The target was the N-terminal Ras-GEF domain of Ras guanine nucleotide exchange factor K from Dictyostelium discoideum.

Target sequence: LNAEIDAATLNKLIIRLTNPVFHDLTFMKTFLMTYSSYTTTTTLLKKLFERFQVPTHIDERERLSAQLRVANVIKYWVEHHYEDFCHESTKLMVDFVDTHMMIAFPTLGVQIRNCILKRT

Starting minibinder sequence: SDEKDNYMIVFLDKDGKVLLILYVTIKKEEFNKEDLKEVLKKAGDKDVNNLKILRVTKDKKGKVKKKKQIVNVKELLK

Modelled complex:
């Protein structure tokens, strides 16, 4: 029972999910398949929005790397788990994409908006 | 070569509040009683009432399978 075992609070799982340097794809996929059993889509969205708002004392290159990771997690979530989003959580996501993500990463922002349009 | 499974194990108190979450990758299809007792040790002194065990697998065609198991700690230690 000791290979790759981590005990974590939800906040620590979000930090692992959005690690700008170490991208654990298997963990991300497992997390996105299971999170609704221990949190909500709205809670996860809000935590990802908080992770996107990187503190100003962090170097710009590191900040952009962290923001890009969050954006890619959201893109994957929309692309493969769109059924998780209701009207209210979709509105929260679109508002954040339009007001924050589109400015930092226009290409990813457009891709996410296109995924939403294709699925509605 | 050897298949490993990915699990999220959620530690819950008597009110259903999430106390802790484990991410586990192991070569095992199910947790037996002794495995679950070892899992409980990760909680330390937290007052755990239930474990919610979430297993995610893919078959060879890429179809996702999810299984959920709820374990009551008092019944486990019985």
């Amino acid at each position: 029972l000791n290979a790759e075992i981590d005990a974590a609070t939800l906040n620590k799982l979000i930090i692992r999910l959005t690690n700008p340097v170490f991208h654990d794809l298997t963990f991300m996929k497992t997390f996105l398949m299971t999170y609704s059993s221990y949190t909500t889509t709205t809670t996860l969205l809000k935590k990802l929005f908080e992770r996107f708002q990187v503190p100003t004392h962090i170097d710009e290159r590191e900040r952009l790397s962290a923001q890009l990771r969050v954006a890619n997690v959201i893109k994957y979530w929309v692309e493969h788990h769109y059924e998780d989003f209701c009207h209210e959580s979709t509105k929260l996501m679109v508002d954040f994409v339009d007001t924050h993500m589109m400015i930092a990463f226009p290409t990813l922002g457009v891709q996410i908006r296109n995924c939403i349009l294709k699925r509605t | 070569s050897d298949e490993k499974d990915n699990y999220m194990i959620v530690f819950l108190d008597k009110d259903g509040k999430v106390l802790l979450i484990l991410y586990v990758t192991i070569k095992k299809e199910e947790f037996n009683k002794e495995d679950l007792k070892e899992v409980l040790k990760k909680a330390g002194d937290k007052d755990v009432n239930n474990l919610k065990i979430l297993r995610v697998t893919k078959d060879k065609k890429g179809k996702v399978k999810k299984k959920k198991q709820i374990v009551n700690v008092k019944e486990l230690l019985k």

All structures and binding effects were computed, and would need experiments to confirm them.

## Candidate 1

When introduced into the starting binder, the first template, Y23W was predicted to impair binding severely. Binder Tyr23, on strand 2, had lain against target Arg16, Phe27 and Thr30 and shared a backbone hydrogen bond with target Asp6. The variant could not be placed reliably, perhaps because tryptophan's double ring was too bulky.

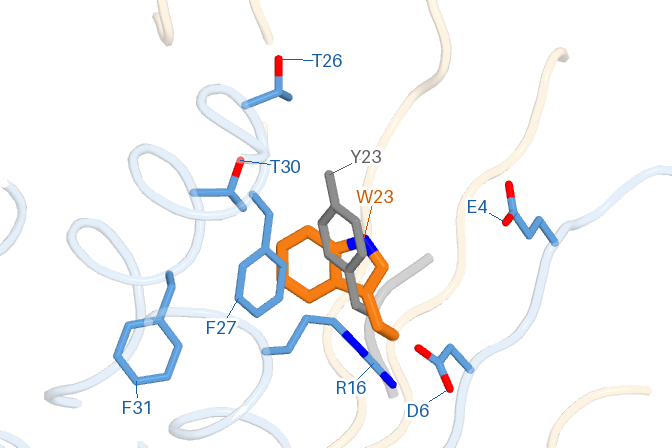
Y23W, with the old side chain gray, the new one orange, and target residues including Arg16, Phe27 and Thr30 blue. Throughout, dashed lines are the polar contacts of just the one model drawn; a bond that most other predictions lack is treated as absent in the text.

## Candidate 2

With N6I/M8P/Y23F/L54K applied, predicted binding was greatly reduced, and the binder's placement became uncertain. Binder Met8 and Leu54 had both covered target Thr34 and Tyr38. Proline may have distorted strand 1, and lysine may have brought charge into a nonpolar contact, but neither was tested alone.

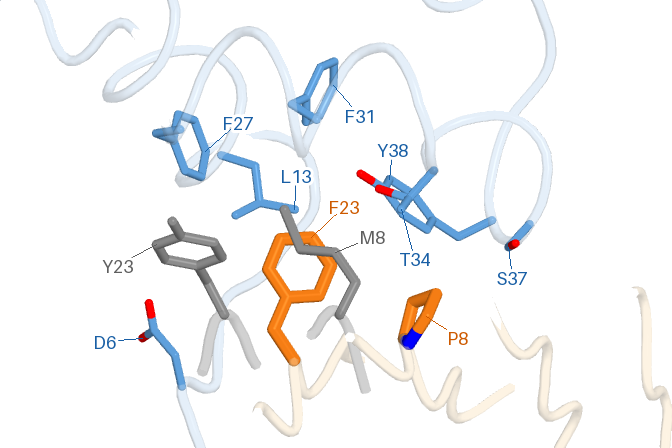
Y23F and M8P with target Phe27, Phe31, Thr34 and Tyr38.

## Candidate 3

Here I21V/Y23F/T25P/K66G sharply lowered computed binding. Binder Ile21 had touched target Leu13 and Tyr38, while binder Thr25 and Lys66 had met target Glu4 and Met33, respectively. No dependable complex emerged, possibly because proline and glycine tend to destabilize strands.

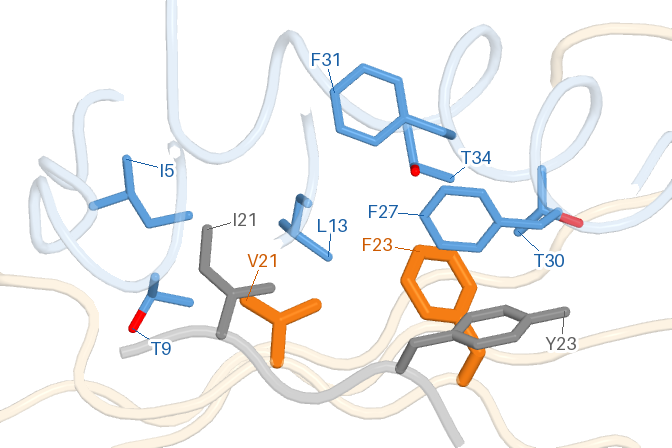
Y23F and I21V with target Leu13, Phe27 and Thr30.

## Candidate 4

The I26L variant, built from the unchanged template, was predicted to be by far the weaker binder. Binder Ile26, on strand 2, had rested against target Leu1. That contact hardly explained so large a loss, and the variant gave no trustworthy structure to inspect.

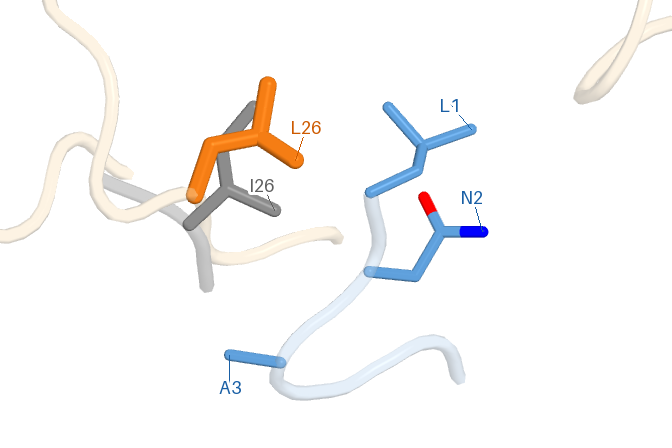
I26L with target Leu1, Asn2 and Ala3.

## Candidate 5

According to the model, M8F likely diminished binding greatly, leaving no well-defined complex. Binder Met8 had reached from strand 1 among the target's helical residues Phe27, Thr30, Phe31, Thr34 and Tyr38. A rigid ring probably could not follow the contours that flexible methionine fitted.

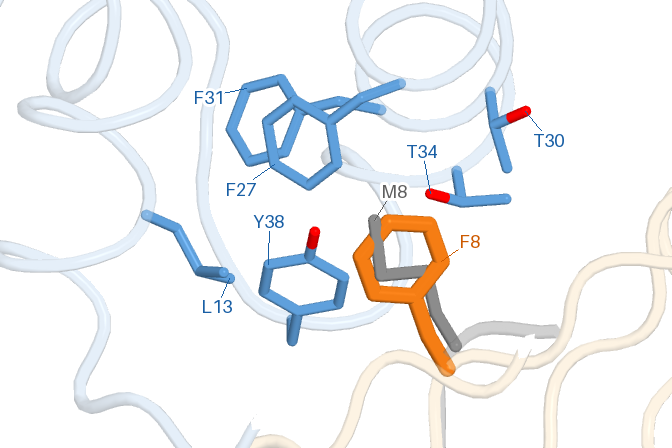
M8F with target Phe27, Thr30, Phe31, Thr34 and Tyr38.

## Candidate 6

The V18A/L22E/V24D/L54G variant engaged the target far less strongly than the template in the prediction, with no settled orientation. Binder Leu22 and Val24 had both contacted target Ile5. Carboxylates plausibly suited that hydrophobic neighbor poorly, although losing the binder's Leu54 side chain could also have mattered.

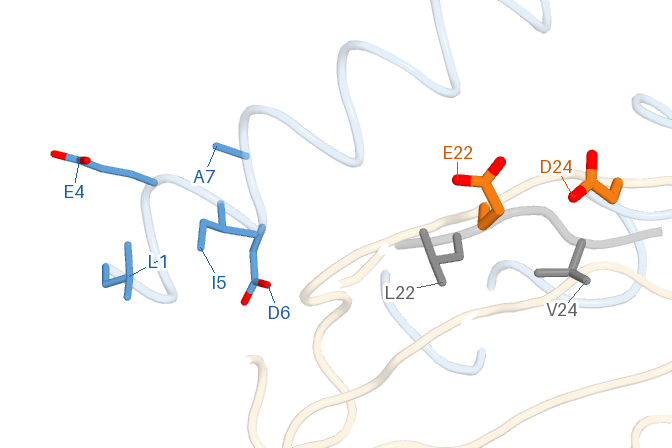
L22E and V24D with target Ile5, Asp6 and Ala7.

## Candidate 7

When introduced together, V18F/Y23V/T25M/K52F markedly impaired predicted binding, and the new contacts could not be assigned. Valine lacked the reach of binder Tyr23, and a phenylalanine side chain could not replace the hydrogen bond from binder Lys52 to the backbone of target Ser37. Either change might have contributed.

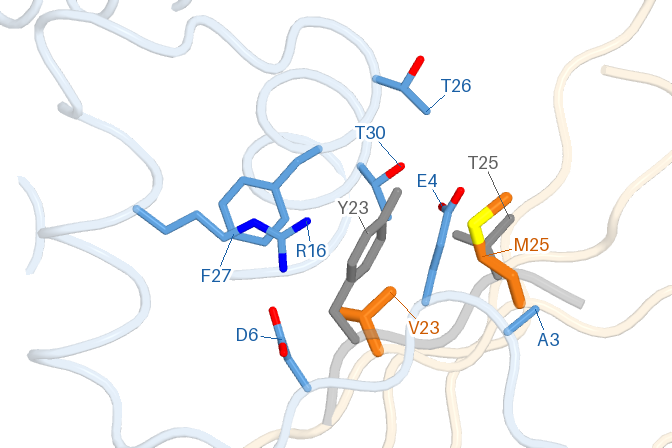
Y23V and T25M, overlaid on the earlier design's pose, with target Glu4, Arg16 and Phe27.

## Candidate 8

With V10W/Y23S/V24I/E38F applied, binding was expected to be much reduced, and no convincing arrangement was found. Binder Val10 had sat against target Tyr38, where tryptophan may have been crowded. Serine also removed the ring that had met target Phe27, so the cause remained unresolved.

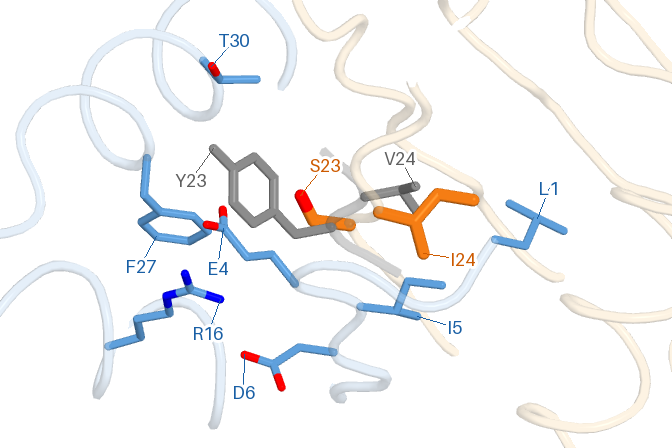
Y23S and V24I, overlaid on the earlier design's pose, with target Ile5, Arg16 and Phe27.

## Candidate 9

Here V56L steeply lowered modelled binding and left the docking uncertain. Binder Val56, on strand 3, had leaned on target Met33. Valine is compact and favors strands, so the longer leucine may have fitted poorly between sheet and helix.

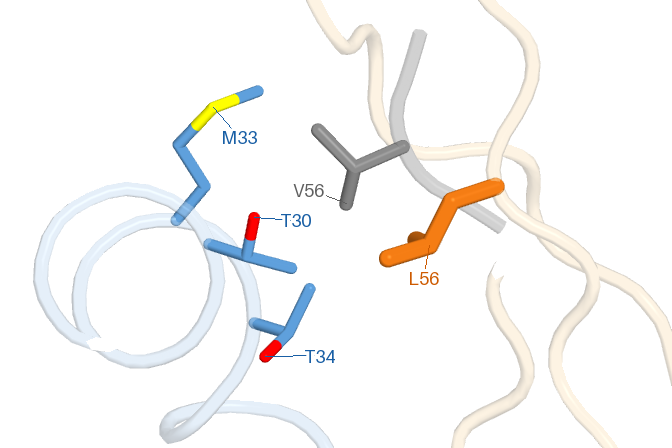
V56L with target Thr30, Met33 and Thr34.

## Candidate 10

Built from the same template, the Y23N variant was computed to be much the weaker binder, without a reliable position on the target. Short, polar asparagine presumably could not cover target Arg16, Phe27 and Thr30 as tyrosine had.

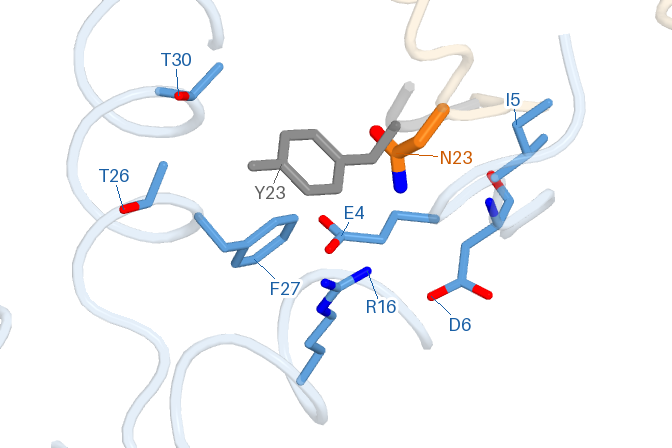
Y23N, overlaid on the earlier design's pose, with target Arg16, Phe27 and Thr30.

## Candidate 11

The model indicated that M8I/V18M/V24M/F31I likely diminished binding severely, and it offered no firm geometry. Isoleucine branches near the backbone and may have fitted the site of binder Met8 badly. Binder Val24 and Phe31, which had touched target Ile5 and Leu1 respectively, could also have been involved.

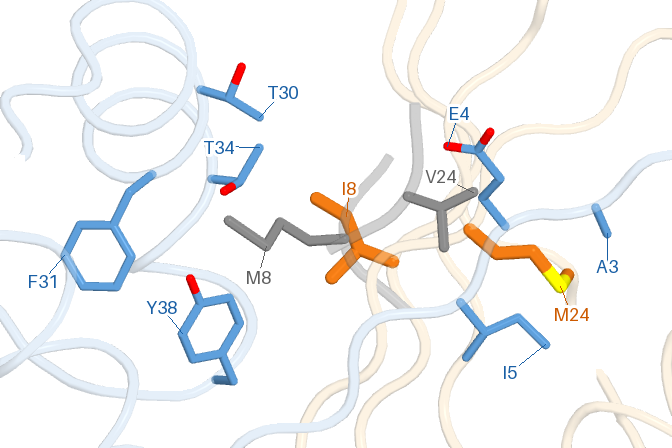
M8I and V24M with target Ile5, Phe31, Thr34 and Tyr38.

## Candidate 12

The M8L variant was predicted to engage the target far less strongly than the template, and its contacts were unresolved. Leucine preserved hydrophobicity and approximate size. Together with M8F, this suggested that the surface around target Phe31 and Thr34 preferred a slender, unbranched chain.

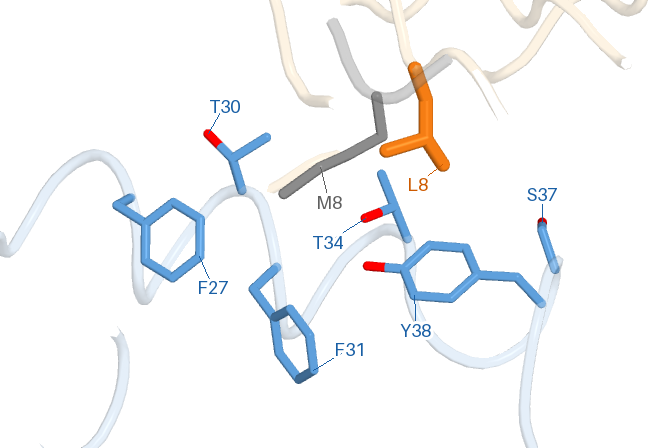
M8L, overlaid on the earlier design's pose, with target Phe31, Thr34 and Tyr38.

## Candidate 13

When introduced into the template, D5E/L20I/Y23F/D35L heavily impaired computed binding and yielded no credible complex. Binder Leu20 had touched target Ala7 and Ala8, and binder Asp35 had met target Leu1. Reshaping binder Leu20 or removing the hydroxyl of binder Tyr23 might have mattered, but the contacts did not identify a cause.

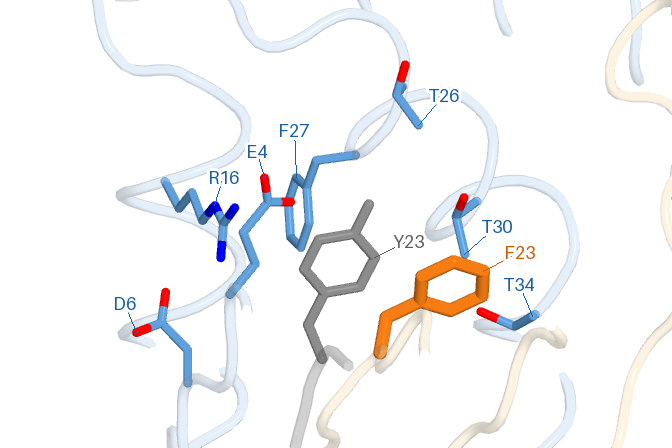
Y23F, overlaid on the earlier design's pose, with target Arg16, Phe27 and Thr30.

## Candidate 14

With N6H applied, predicted binding was greatly enhanced. Binder Asn6, on strand 1, had touched only target Thr30, whereas histidine also reached target Thr26, so its ring probably covered more of the helix. Elsewhere, binder Lys66 gained contact with target Thr34, and binder Leu20 lost target Ala8. This variant replaced the starting design as the template.

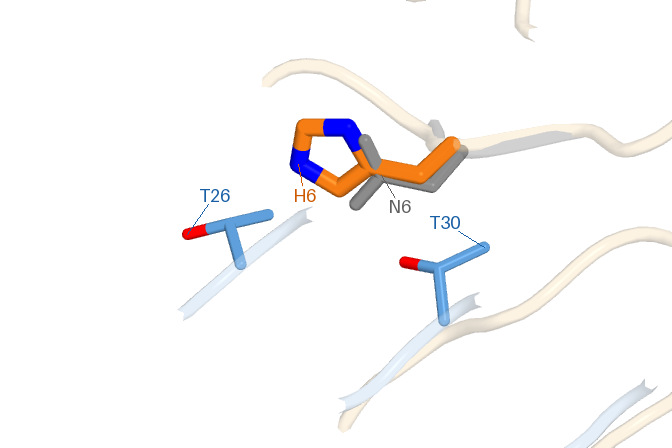
N6H with target Thr26 and Thr30.

## Candidate 15

Here V64M raised modelled binding. Binder Val64, on strand 4, had contacted target Met33. Methionine kept that contact and extended to target Lys29, plausibly using its length to meet the hydrocarbon part of the lysine. Binder Leu20 also regained target Ala8. The template now carried N6H/V64M.

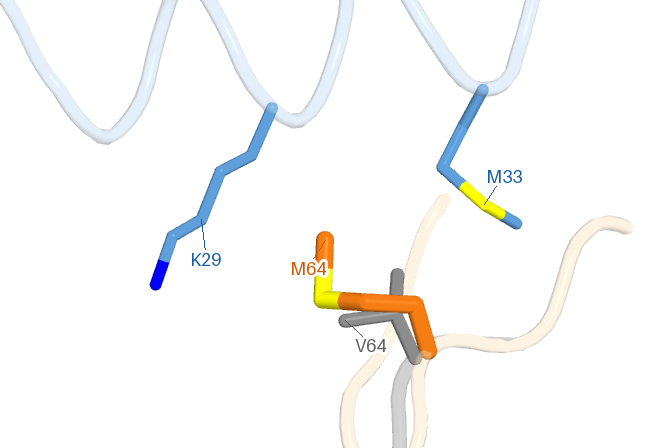
V64M with target Lys29 and Met33.

## Candidate 16

The H6N/L22A/D35L/K68E variant, built from that template, was predicted to be the stronger binder. Restoring binder Asn6 gave up target Thr26. Binder Ala22 kept target Ala7 but released target Ile5, which binder Val39 now reached. Binder Leu35, on the helix, gave target Leu1 a nonpolar partner in place of aspartate, while binder Glu68 only grazed target Ser37.

Binder Phe11 and Leu20 gained target Ala7 and Thr9, respectively, and binder Ile26 lost target Leu1. The target's N-terminal segment may therefore have settled more favorably, although no single substitution could be credited. All four were carried forward.

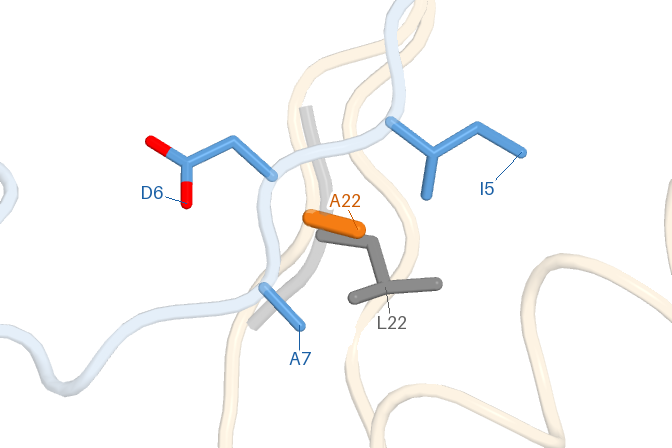
L22A with target Ile5, Asp6 and Ala7.

## Candidate 17

By the model's estimate, F11Y/I21N/Y23M/K42H likely left binding about the same. Binder Tyr11 still met target Ala7, and binder Asn21 kept the backbone hydrogen bond to target Ala8 while losing target Leu10. Binder Met23 retained target Phe27 and Thr30 and exchanged Arg16 for Thr26, but lacked the hydrogen bond that the template's tyrosine made to the Phe27 backbone.

Binder His42 added a hydrogen bond to the backbone of target Ile5, a residue that gained binder Glu38 and lost binder Val24 as partners. Binder Met8 lost target Phe27 and Thr30. Gains and losses apparently balanced, and the template was retained.

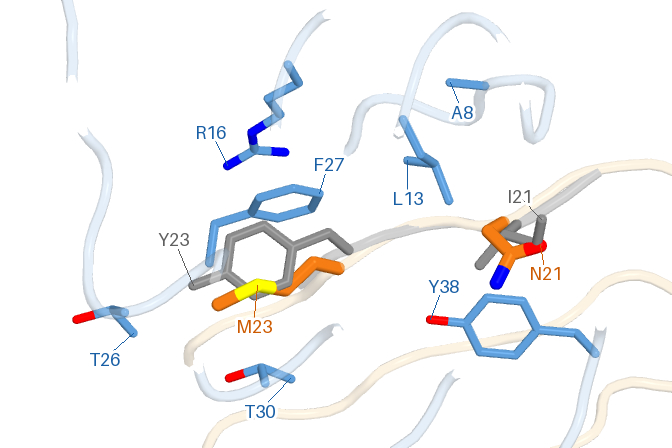
I21N and Y23M with target Ala8, Leu13, Phe27 and Thr30.

## The resulting design

Candidate 16 was the best overall, with far stronger predicted binding than the start, from which it differed by L22A/D35L/V64M/K68E.

Final sequence: SDEKDNYMIVFLDKDGKVLLIAYVTIKKEEFNKELLKEVLKKAGDKDVNNLKILRVTKDKKGKMKKKEQIVNVKELLK

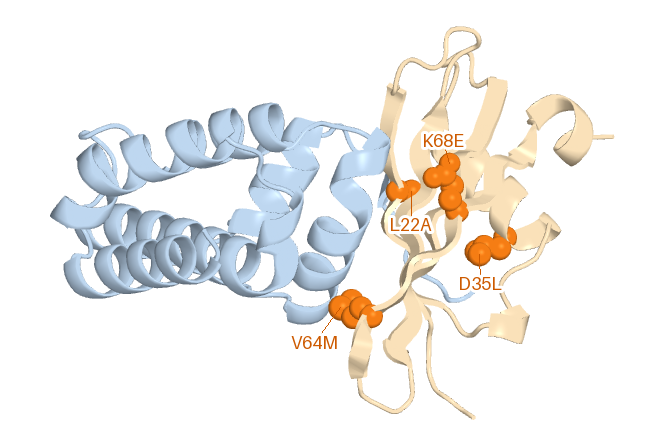
The final complex, with the target pale blue, the binder pale orange, and side chains that differ from the start as orange spheres.

The predictions favored a binder that paired strand 2 with the target backbone at Ala8 and laid a largely nonpolar sheet against the target's helical surface. At the center, they favored flexible methionine at binder position 8 and tyrosine at 23, supported by Val10, Ile21, Leu54 and compact Val56. Binder Met23 and Asn21 were tolerated within one combination.

At the edges, they favored longer side chains toward the helix: methionine at binder position 64 and, when tested alone, histidine at 6. Binder Lys52 and Lys66 supplied hydrogen bonds to the target backbone, while small Ala22 and nonpolar Leu35 belonged to a favorable combination facing the target's N-terminal segment.

The predictions disfavored phenylalanine or leucine at binder position 8, tryptophan or asparagine at 23, and even the seemingly conservative leucine at 26 or 56. Combinations that put proline or glycine into the binder's strands, or acids at its positions 22 and 24, also fared poorly.